Client: How does a binder grip a helical surface that is mostly aromatic and aliphatic, yet bordered by both positive and negative charges? My target is lipoprotein signal peptidase from a Gammaproteobacteria bacterium.

The target sequence: MPVTEPRARLLPWLSIAGLVLVADQLSKWVVVQNLYLGERVDVFSFFGWVRWHNDGAAFSMLSGAGGRWFFVALAAGFGAFIIYELRRLPVNGRLMGWAYALILGGALGNGVDRLAHGYVVDFVLVHYQDWYFPAFNVADASLSAGAACWLWVLLQEYLQQRRARAA

The starting minibinder: FLLHHILELVHELRMAIAREKREDIRERLQAARASGSDEVDDIEREGAEFEEEFARDQIMIAFMAAAA

Predicted structure:
Amino acid sequence: MPVTEPRARLLPWLSIAGLVLVADQLSKWVVVQNLYLGERVDVFSFFGWVRWHNDGAAFSMLSGAGGRWFFVALAAGFGAFIIYELRRLPVNGRLMGWAYALILGGALGNGVDRLAHGYVVDFVLVHYQDWYFPAFNVADASLSAGAACWLWVLLQEYLQQRRARAA
Amino acid sequence: FLLHHILELVHELRMAIAREKREDIRERLQAARASGSDEVDDIEREGAEFEEEFARDQIMIAFMAAAA
Repeated sequence: MPVTEPRARLLPWLSIAGLVLVADQLSKWVVVQNLYLGERVDVFSFFGWVRWHNDGAAFSMLSGAGGRWFFVALAAGFGAFIIYELRRLPVNGRLMGWAYALILGGALGNGVDRLAHGYVVDFVLVHYQDWYFPAFNVADASLSAGAACWLWVLLQEYLQQRRARAA
Repeated sequence: FLLHHILELVHELRMAIAREKREDIRERLQAARASGSDEVDDIEREGAEFEEEFARDQIMIAFMAAAA
């Protein structure tokens, strides 16, 4: 009985987070080597490359000496929390595993940027005619994808909860 | 950006889940107490476990917003 108790194997999820981190850091490195700050390279009518440095957290509004160290510490604590949750993940919680892995990889990617140079590199520019989506990177996309996975899990939980009450 | 919007939806959905769960626990506790059922302790523990999960999810939302 206890042998089947859910215990997520960390290696697949950490591998996914690691791949995200590598892809994020490699893509940022390529951008920094090939574009100057503020440069824009149009590829399609709706897509281009840009080099932009995000040196502060808009939502947190945190400031002061060593602000980048605060973001790094926060990412480290968040990473530890995610790993703890992954260790507790039930065997049948694959979608939540994807959510955690994508979030971890993205958080580490932005965390590495802030540790290394105090800013996050943004380089994907998407627009439709005159409407512009804010520039982002692989870490941002991974964080968003992980949040979307989490939202889907919660939606399924909510629907199951409603069905149980109706029964 | 996009992450912020998704996190707002996660928050609203979690709040909806919490409202329904809290109502369910409240109704079941009232019924168990009225009938003298032995289930009161189990229902209270279930409610406490949900509130811990809710708190962890709220912390995670805050961390993700800060990590962006």

Consultant: This design lays two helices across that surface. Its residues run from 1 to 68, so every higher number we discuss belongs to the target. All structures and binding verdicts here come from computation, not experiment.

Client: Should tryptophan in place of Phe63 go into the affinity-maturation round?

Consultant: Optional; predicted binding seems unaffected. Either ring, on the binder's second helix, rests against the target's Leu74 and Phe78, so the extra bulk finds no new partner. The starting design remains the current lead.

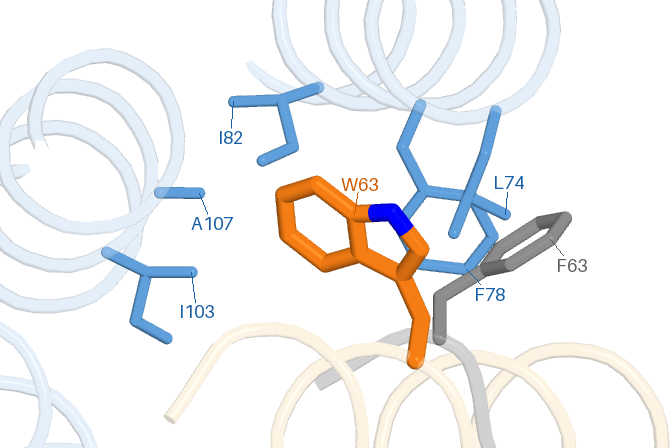
Tryptophan in place of Phe63 near target Leu74 and Phe78, with the old side chain gray, the new one orange and target residues blue. These views use one predicted model apiece and draw its polar contacts as dashes; the description keeps to bonds found in a majority of the models.

Client: Is the effect of glutamine in place of Arg14 positive, negative, or null?

Consultant: Null, as modelled. This first-helix position loses its salt bridge to target Glu157 but still touches Leu154, suggesting the bridge is dispensable.

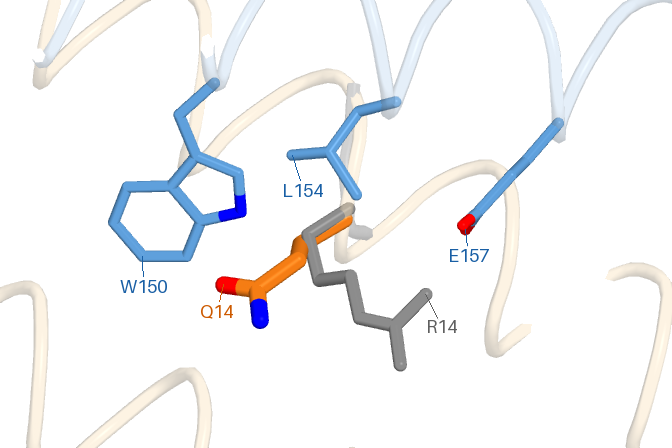
Glutamine in place of Arg14, near target Leu154 and Glu157.

Client: Does alanine in place of Leu3 leave binding intact?

Consultant: Yes, essentially untouched in the prediction. Early in the first helix, alanine still meets target Leu143 and adds contact and a backbone hydrogen bond with Ser144, perhaps offsetting its smaller size.

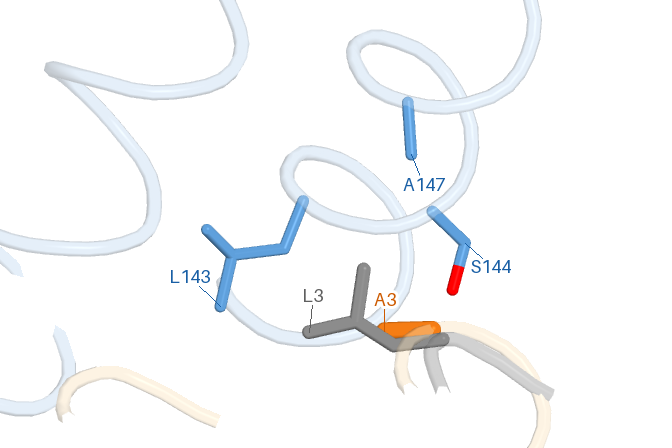
Alanine in place of Leu3, near target Leu143 and Ser144.

Client: Would histidine in place of Ala67 help or hurt the interaction?

Consultant: Neither, really, by the computation. At the second helix's end, histidine keeps target Ala107 and reaches Leu74 and Phe78, but binder Ala68 loses its backbone hydrogen bond to Arg114, possibly an even trade.

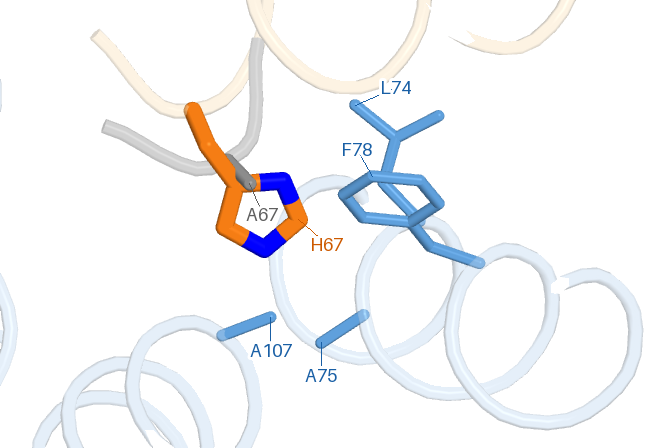
Histidine in place of Ala67, near target Leu74, Phe78 and Ala107.

Client: Should we advance a mutant with phenylalanine in place of Leu2, isoleucine in place of Phe63 and leucine in place of Ala65?

Consultant: Optional; expected binding is about the same. Position 2 still meets target Phe133, position 63 keeps Phe78 while releasing Leu74, and position 65 has no lasting contact either way. No replacement so far is carried forward.

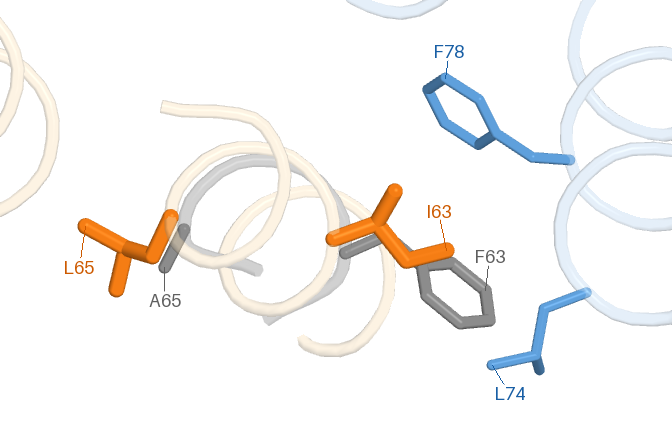
Isoleucine in place of Phe63 and leucine in place of Ala65, with target Leu74 and Phe78.

Client: Is histidine in place of Ile17 positive, negative, or null for affinity?

Consultant: Positive, with a large predicted gain, making this mutant the current lead. Isoleucine, on the first helix, lies against target Leu154 and Tyr158; histidine meets Glu157, Tyr158 and Gln161. A polar ring plausibly suits this polar border better than a hydrocarbon. Elsewhere, binder Ala66 gains a backbone hydrogen bond to Arg114, while Glu20 loses its hydrogen bond to Gln161.

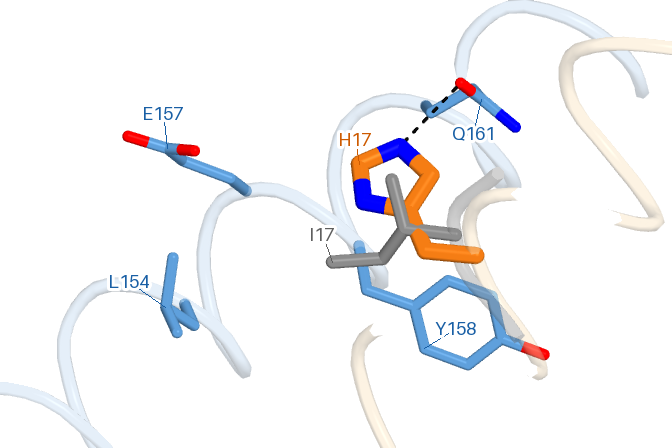
Histidine in place of Ile17, near target Leu154, Glu157, Tyr158 and Gln161.

Client: Does binding stay intact with leucine in place of Val10, aspartate in place of Glu20 and proline in place of Arg56?

Consultant: No, modelled binding is severely impaired, so the current lead stands. Leu10 extends its hydrophobic contacts, but Asp20 trades a hydrogen bond to target Tyr158 and a salt bridge to Arg162 for bonds to Gln161 and Arg165. Pro56 loses the bridge to Glu85 and may distort the second helix. The blame cannot be apportioned.

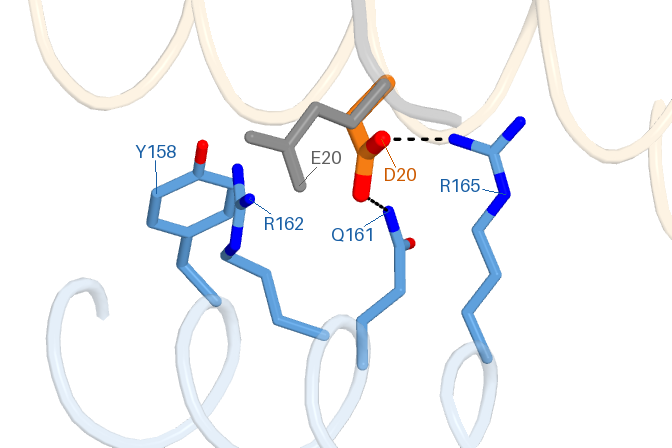
Aspartate in place of Glu20, near target Tyr158, Gln161, Arg162 and Arg165.

Client: Would serine in place of Leu9, with tyrosine in place of Glu20, help or hurt?

Consultant: Neither, really, in the prediction, and the pair is not kept. Ser9 still touches target Leu151. Tyr20 gives up glutamate's hydrogen bond and salt bridge but lies across Tyr158, Gln161, Arg162 and Arg165, which may compensate.

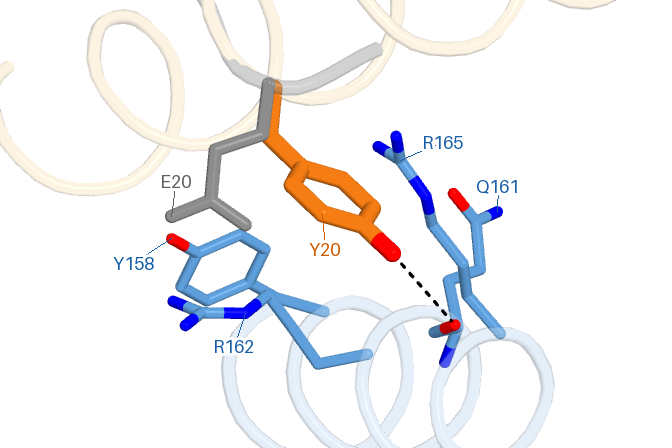
Tyrosine in place of Glu20, near target Tyr158, Gln161, Arg162 and Arg165.

Client: Should aspartate in place of Phe1, glycine in place of Met64 and leucine in place of Ala67 go into maturation?

Consultant: Optional; computed binding seems unaffected, so the current lead stays. Asp1 lets go of the target, and Gly64 abandons Ile103, Ala147 and Trp150. Leu67 exchanges backbone hydrogen bonds to Asn110 and Arg114 for the hydrophobic patch around Phe71, Leu74 and Phe78, perhaps balancing the losses.

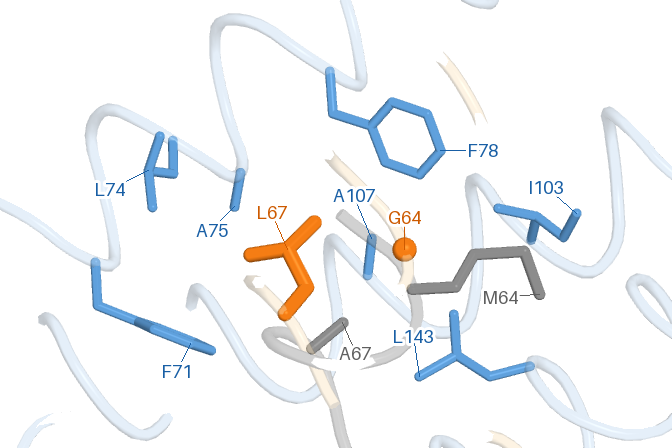
Leucine in place of Ala67 and glycine in place of Met64, with target Phe71, Leu74, Phe78 and Ile103.

Client: Is glutamine in place of His17, with tryptophan in place of Met64, positive, negative, or null?

Consultant: Strongly negative for predicted affinity, so both are dropped. Gln17 keeps target Tyr158 but loses Glu157. Trp64 touches more of the target and hydrogen-bonds to the backbone of Leu143, yet binder Ala66 loses its bond to Arg114. Crowding by tryptophan, the missing histidine, or both could be responsible.

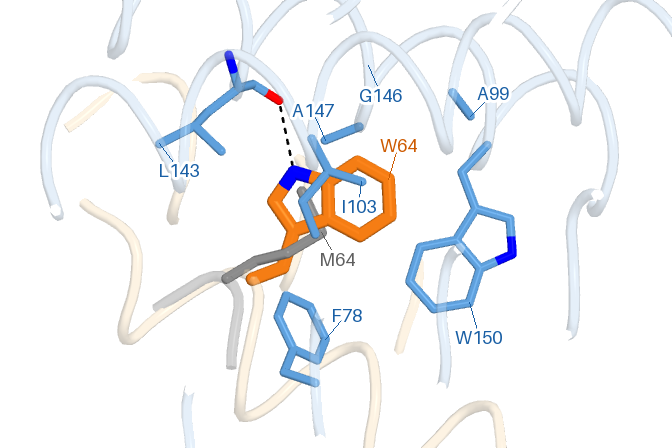
Tryptophan in place of Met64, near target Ile103, Leu143, Ala147 and Trp150.

Client: Does glycine in place of Phe63, with isoleucine in place of Met64, leave binding intact?

Consultant: Yes, and it is predicted to improve it; this mutant becomes the current lead. Gly63 only grazes target Phe78, while Ile64 picks up that ring, keeps Ile103 and Trp150, and releases Ala147. Binder Ile59 also reaches Phe81. The second helix may settle better with less bulk, though neither replacement can be credited alone.

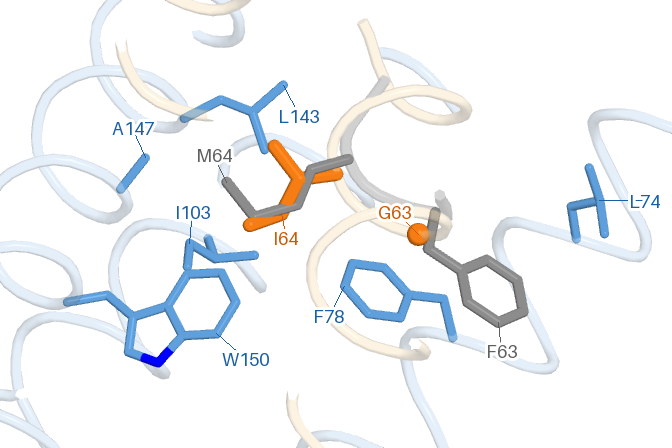
Isoleucine in place of Met64 and glycine in place of Phe63, with target Phe78, Ile103 and Trp150.

Client: Would glutamine in place of Glu20, with leucine in place of Asp57, help or hurt?

Consultant: Hurt, and badly, as modelled; neither is kept. Neutral Gln20 stays against target Tyr158 and Arg162 but loses the hydrogen bond and salt bridge to them. On the second helix, Leu57 keeps Trp150 and adds Leu154. The lost polar bonds are a plausible cause, but are not isolated here.

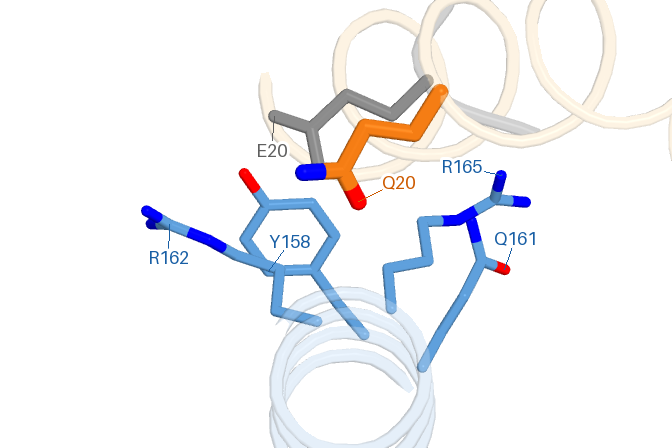
Glutamine in place of Glu20, near target Tyr158, Arg162 and Arg165.

Client: Should tyrosine in place of Leu9 and lysine in place of Glu20 go forward?

Consultant: No; they seem to undermine predicted binding greatly. Both positions lose steady contact with the target, and binder Leu3 and Ile6 shed hydrophobic contacts too. Target Arg162 and Arg165 may repel lysine, while tyrosine may fit poorly beside Leu151.

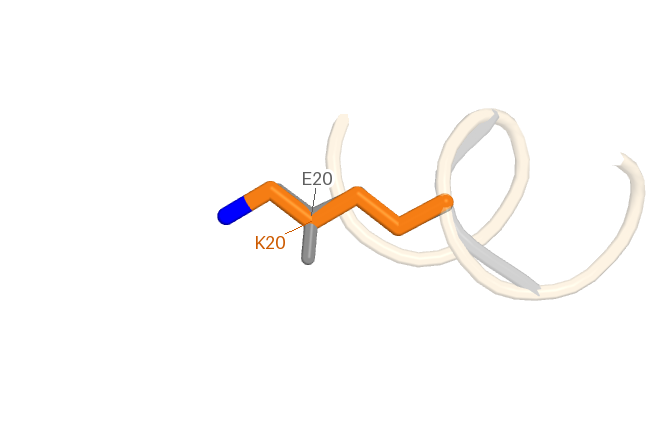
Lysine in place of Glu20, with the old binder laid onto the new pose and no target residue close enough to draw.

Client: Is the effect of lysine in place of Glu53 positive, negative, or null?

Consultant: Null in the computation, so the current lead holds. This second-helix position turns a like-charge pairing with target Glu157 into a salt bridge. The contacts don't explain why that brings no gain.

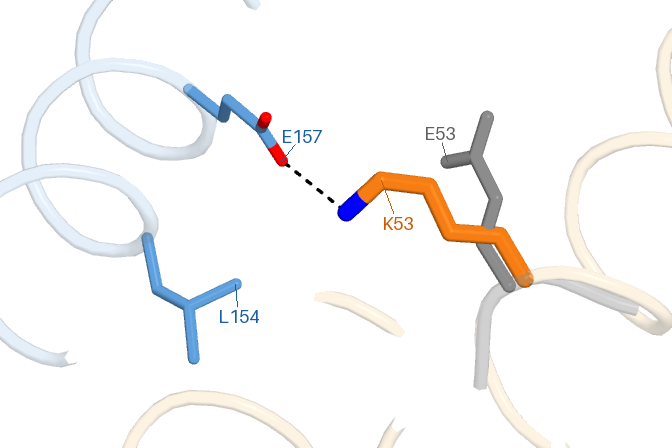
Lysine in place of Glu53, near target Leu154 and Glu157.

Client: Does binding stay intact with serine in place of Phe1, lysine in place of Glu53 and alanine in place of Ile61?

Consultant: Yes, and modelled binding improves, so all three enter the current lead. Ser1 releases target Phe133 and Pro134, Lys53 pairs with Glu157, and Ala61 still touches Trp150. Since lysine alone is neutral, the gain presumably involves one or both smaller side chains, though the contacts don't show how.

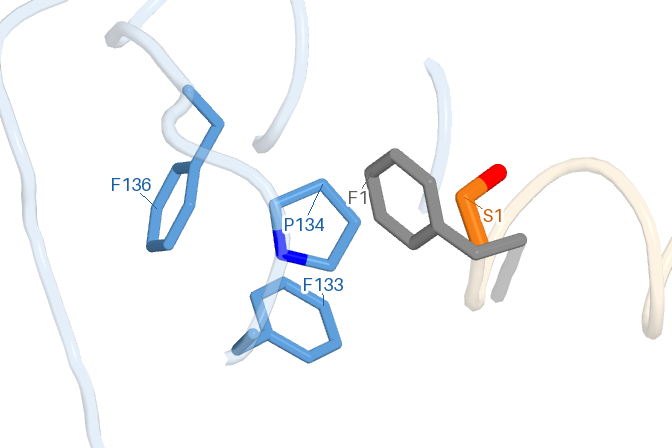
Serine in place of Phe1, with target Phe133, Pro134 and Phe136.

Client: Would glutamine in place of Leu7, with glycine in place of Ala16, help or hurt?

Consultant: Hurt, by a wide predicted margin, and both are left out. Position 7 has no stable contact before or after, and position 16 loses just a glancing touch on target Tyr158. Yet binder His17 loses Glu157, and Ala67 its backbone bond to Arg114. The damage may be indirect, perhaps through glycine loosening the first helix.

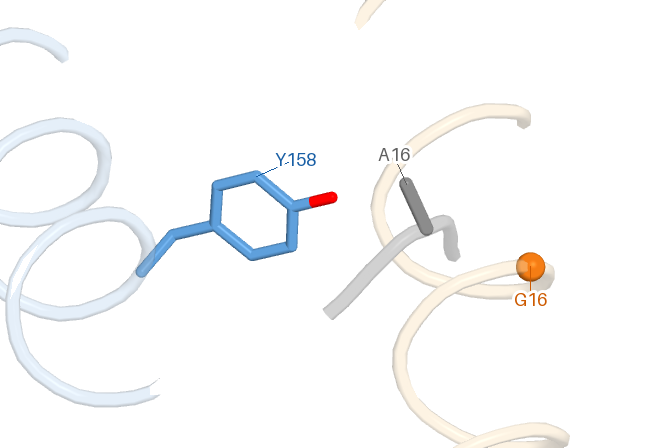
Glycine in place of Ala16, near target Tyr158.

Client: Which design ranks highest overall?

Consultant: The one carrying Ser1, His17, Lys53, Ala61, Gly63 and Ile64. Its predicted binding is far better than the starting design's, and its interface is modelled with confidence.

Its sequence: SLLHHILELVHELRMAHAREKREDIRERLQAARASGSDEVDDIEREGAEFEEKFARDQIMAAGIAAAA

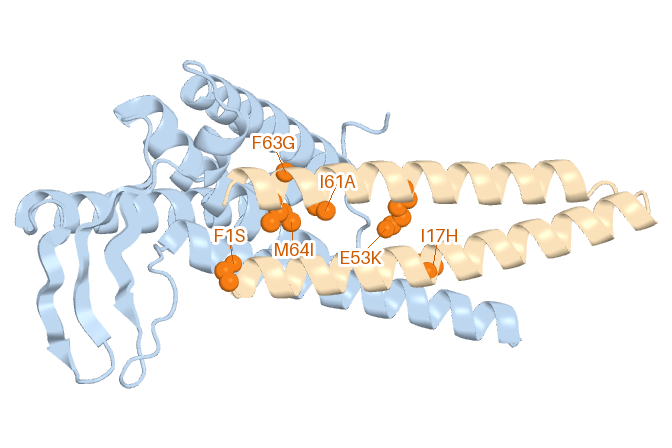
The whole final complex, with the target pale blue, the binder pale orange and side chains that differ from the start as orange spheres.

Client: So what does this target want from a binder?

Consultant: The predictions favor an aliphatic core with polar edges. Binder Ile6, Val10 and Leu13 follow the target helix from Ser144 to Tyr158, while Met60 and Ile64 meet Phe78 and Trp150. At one end, the backbone of positions 66 to 68 hydrogen-bonds to Arg114. At the other, histidine at 17 is the best-supported single choice, and acidic Glu20, Asp24 and Glu27 face Arg162 and Arg165. Large side chains seem unnecessary at 1, 3, 61 and 63, and a salt bridge to Glu157 counts for little alone.

At position 20 the predictions favor keeping glutamate, with tyrosine tolerated, over aspartate, glutamine or lysine. They also caution against proline at 56, glycine at 16 and tryptophan at 64, though each of these warnings rests on a mutant with several replacements.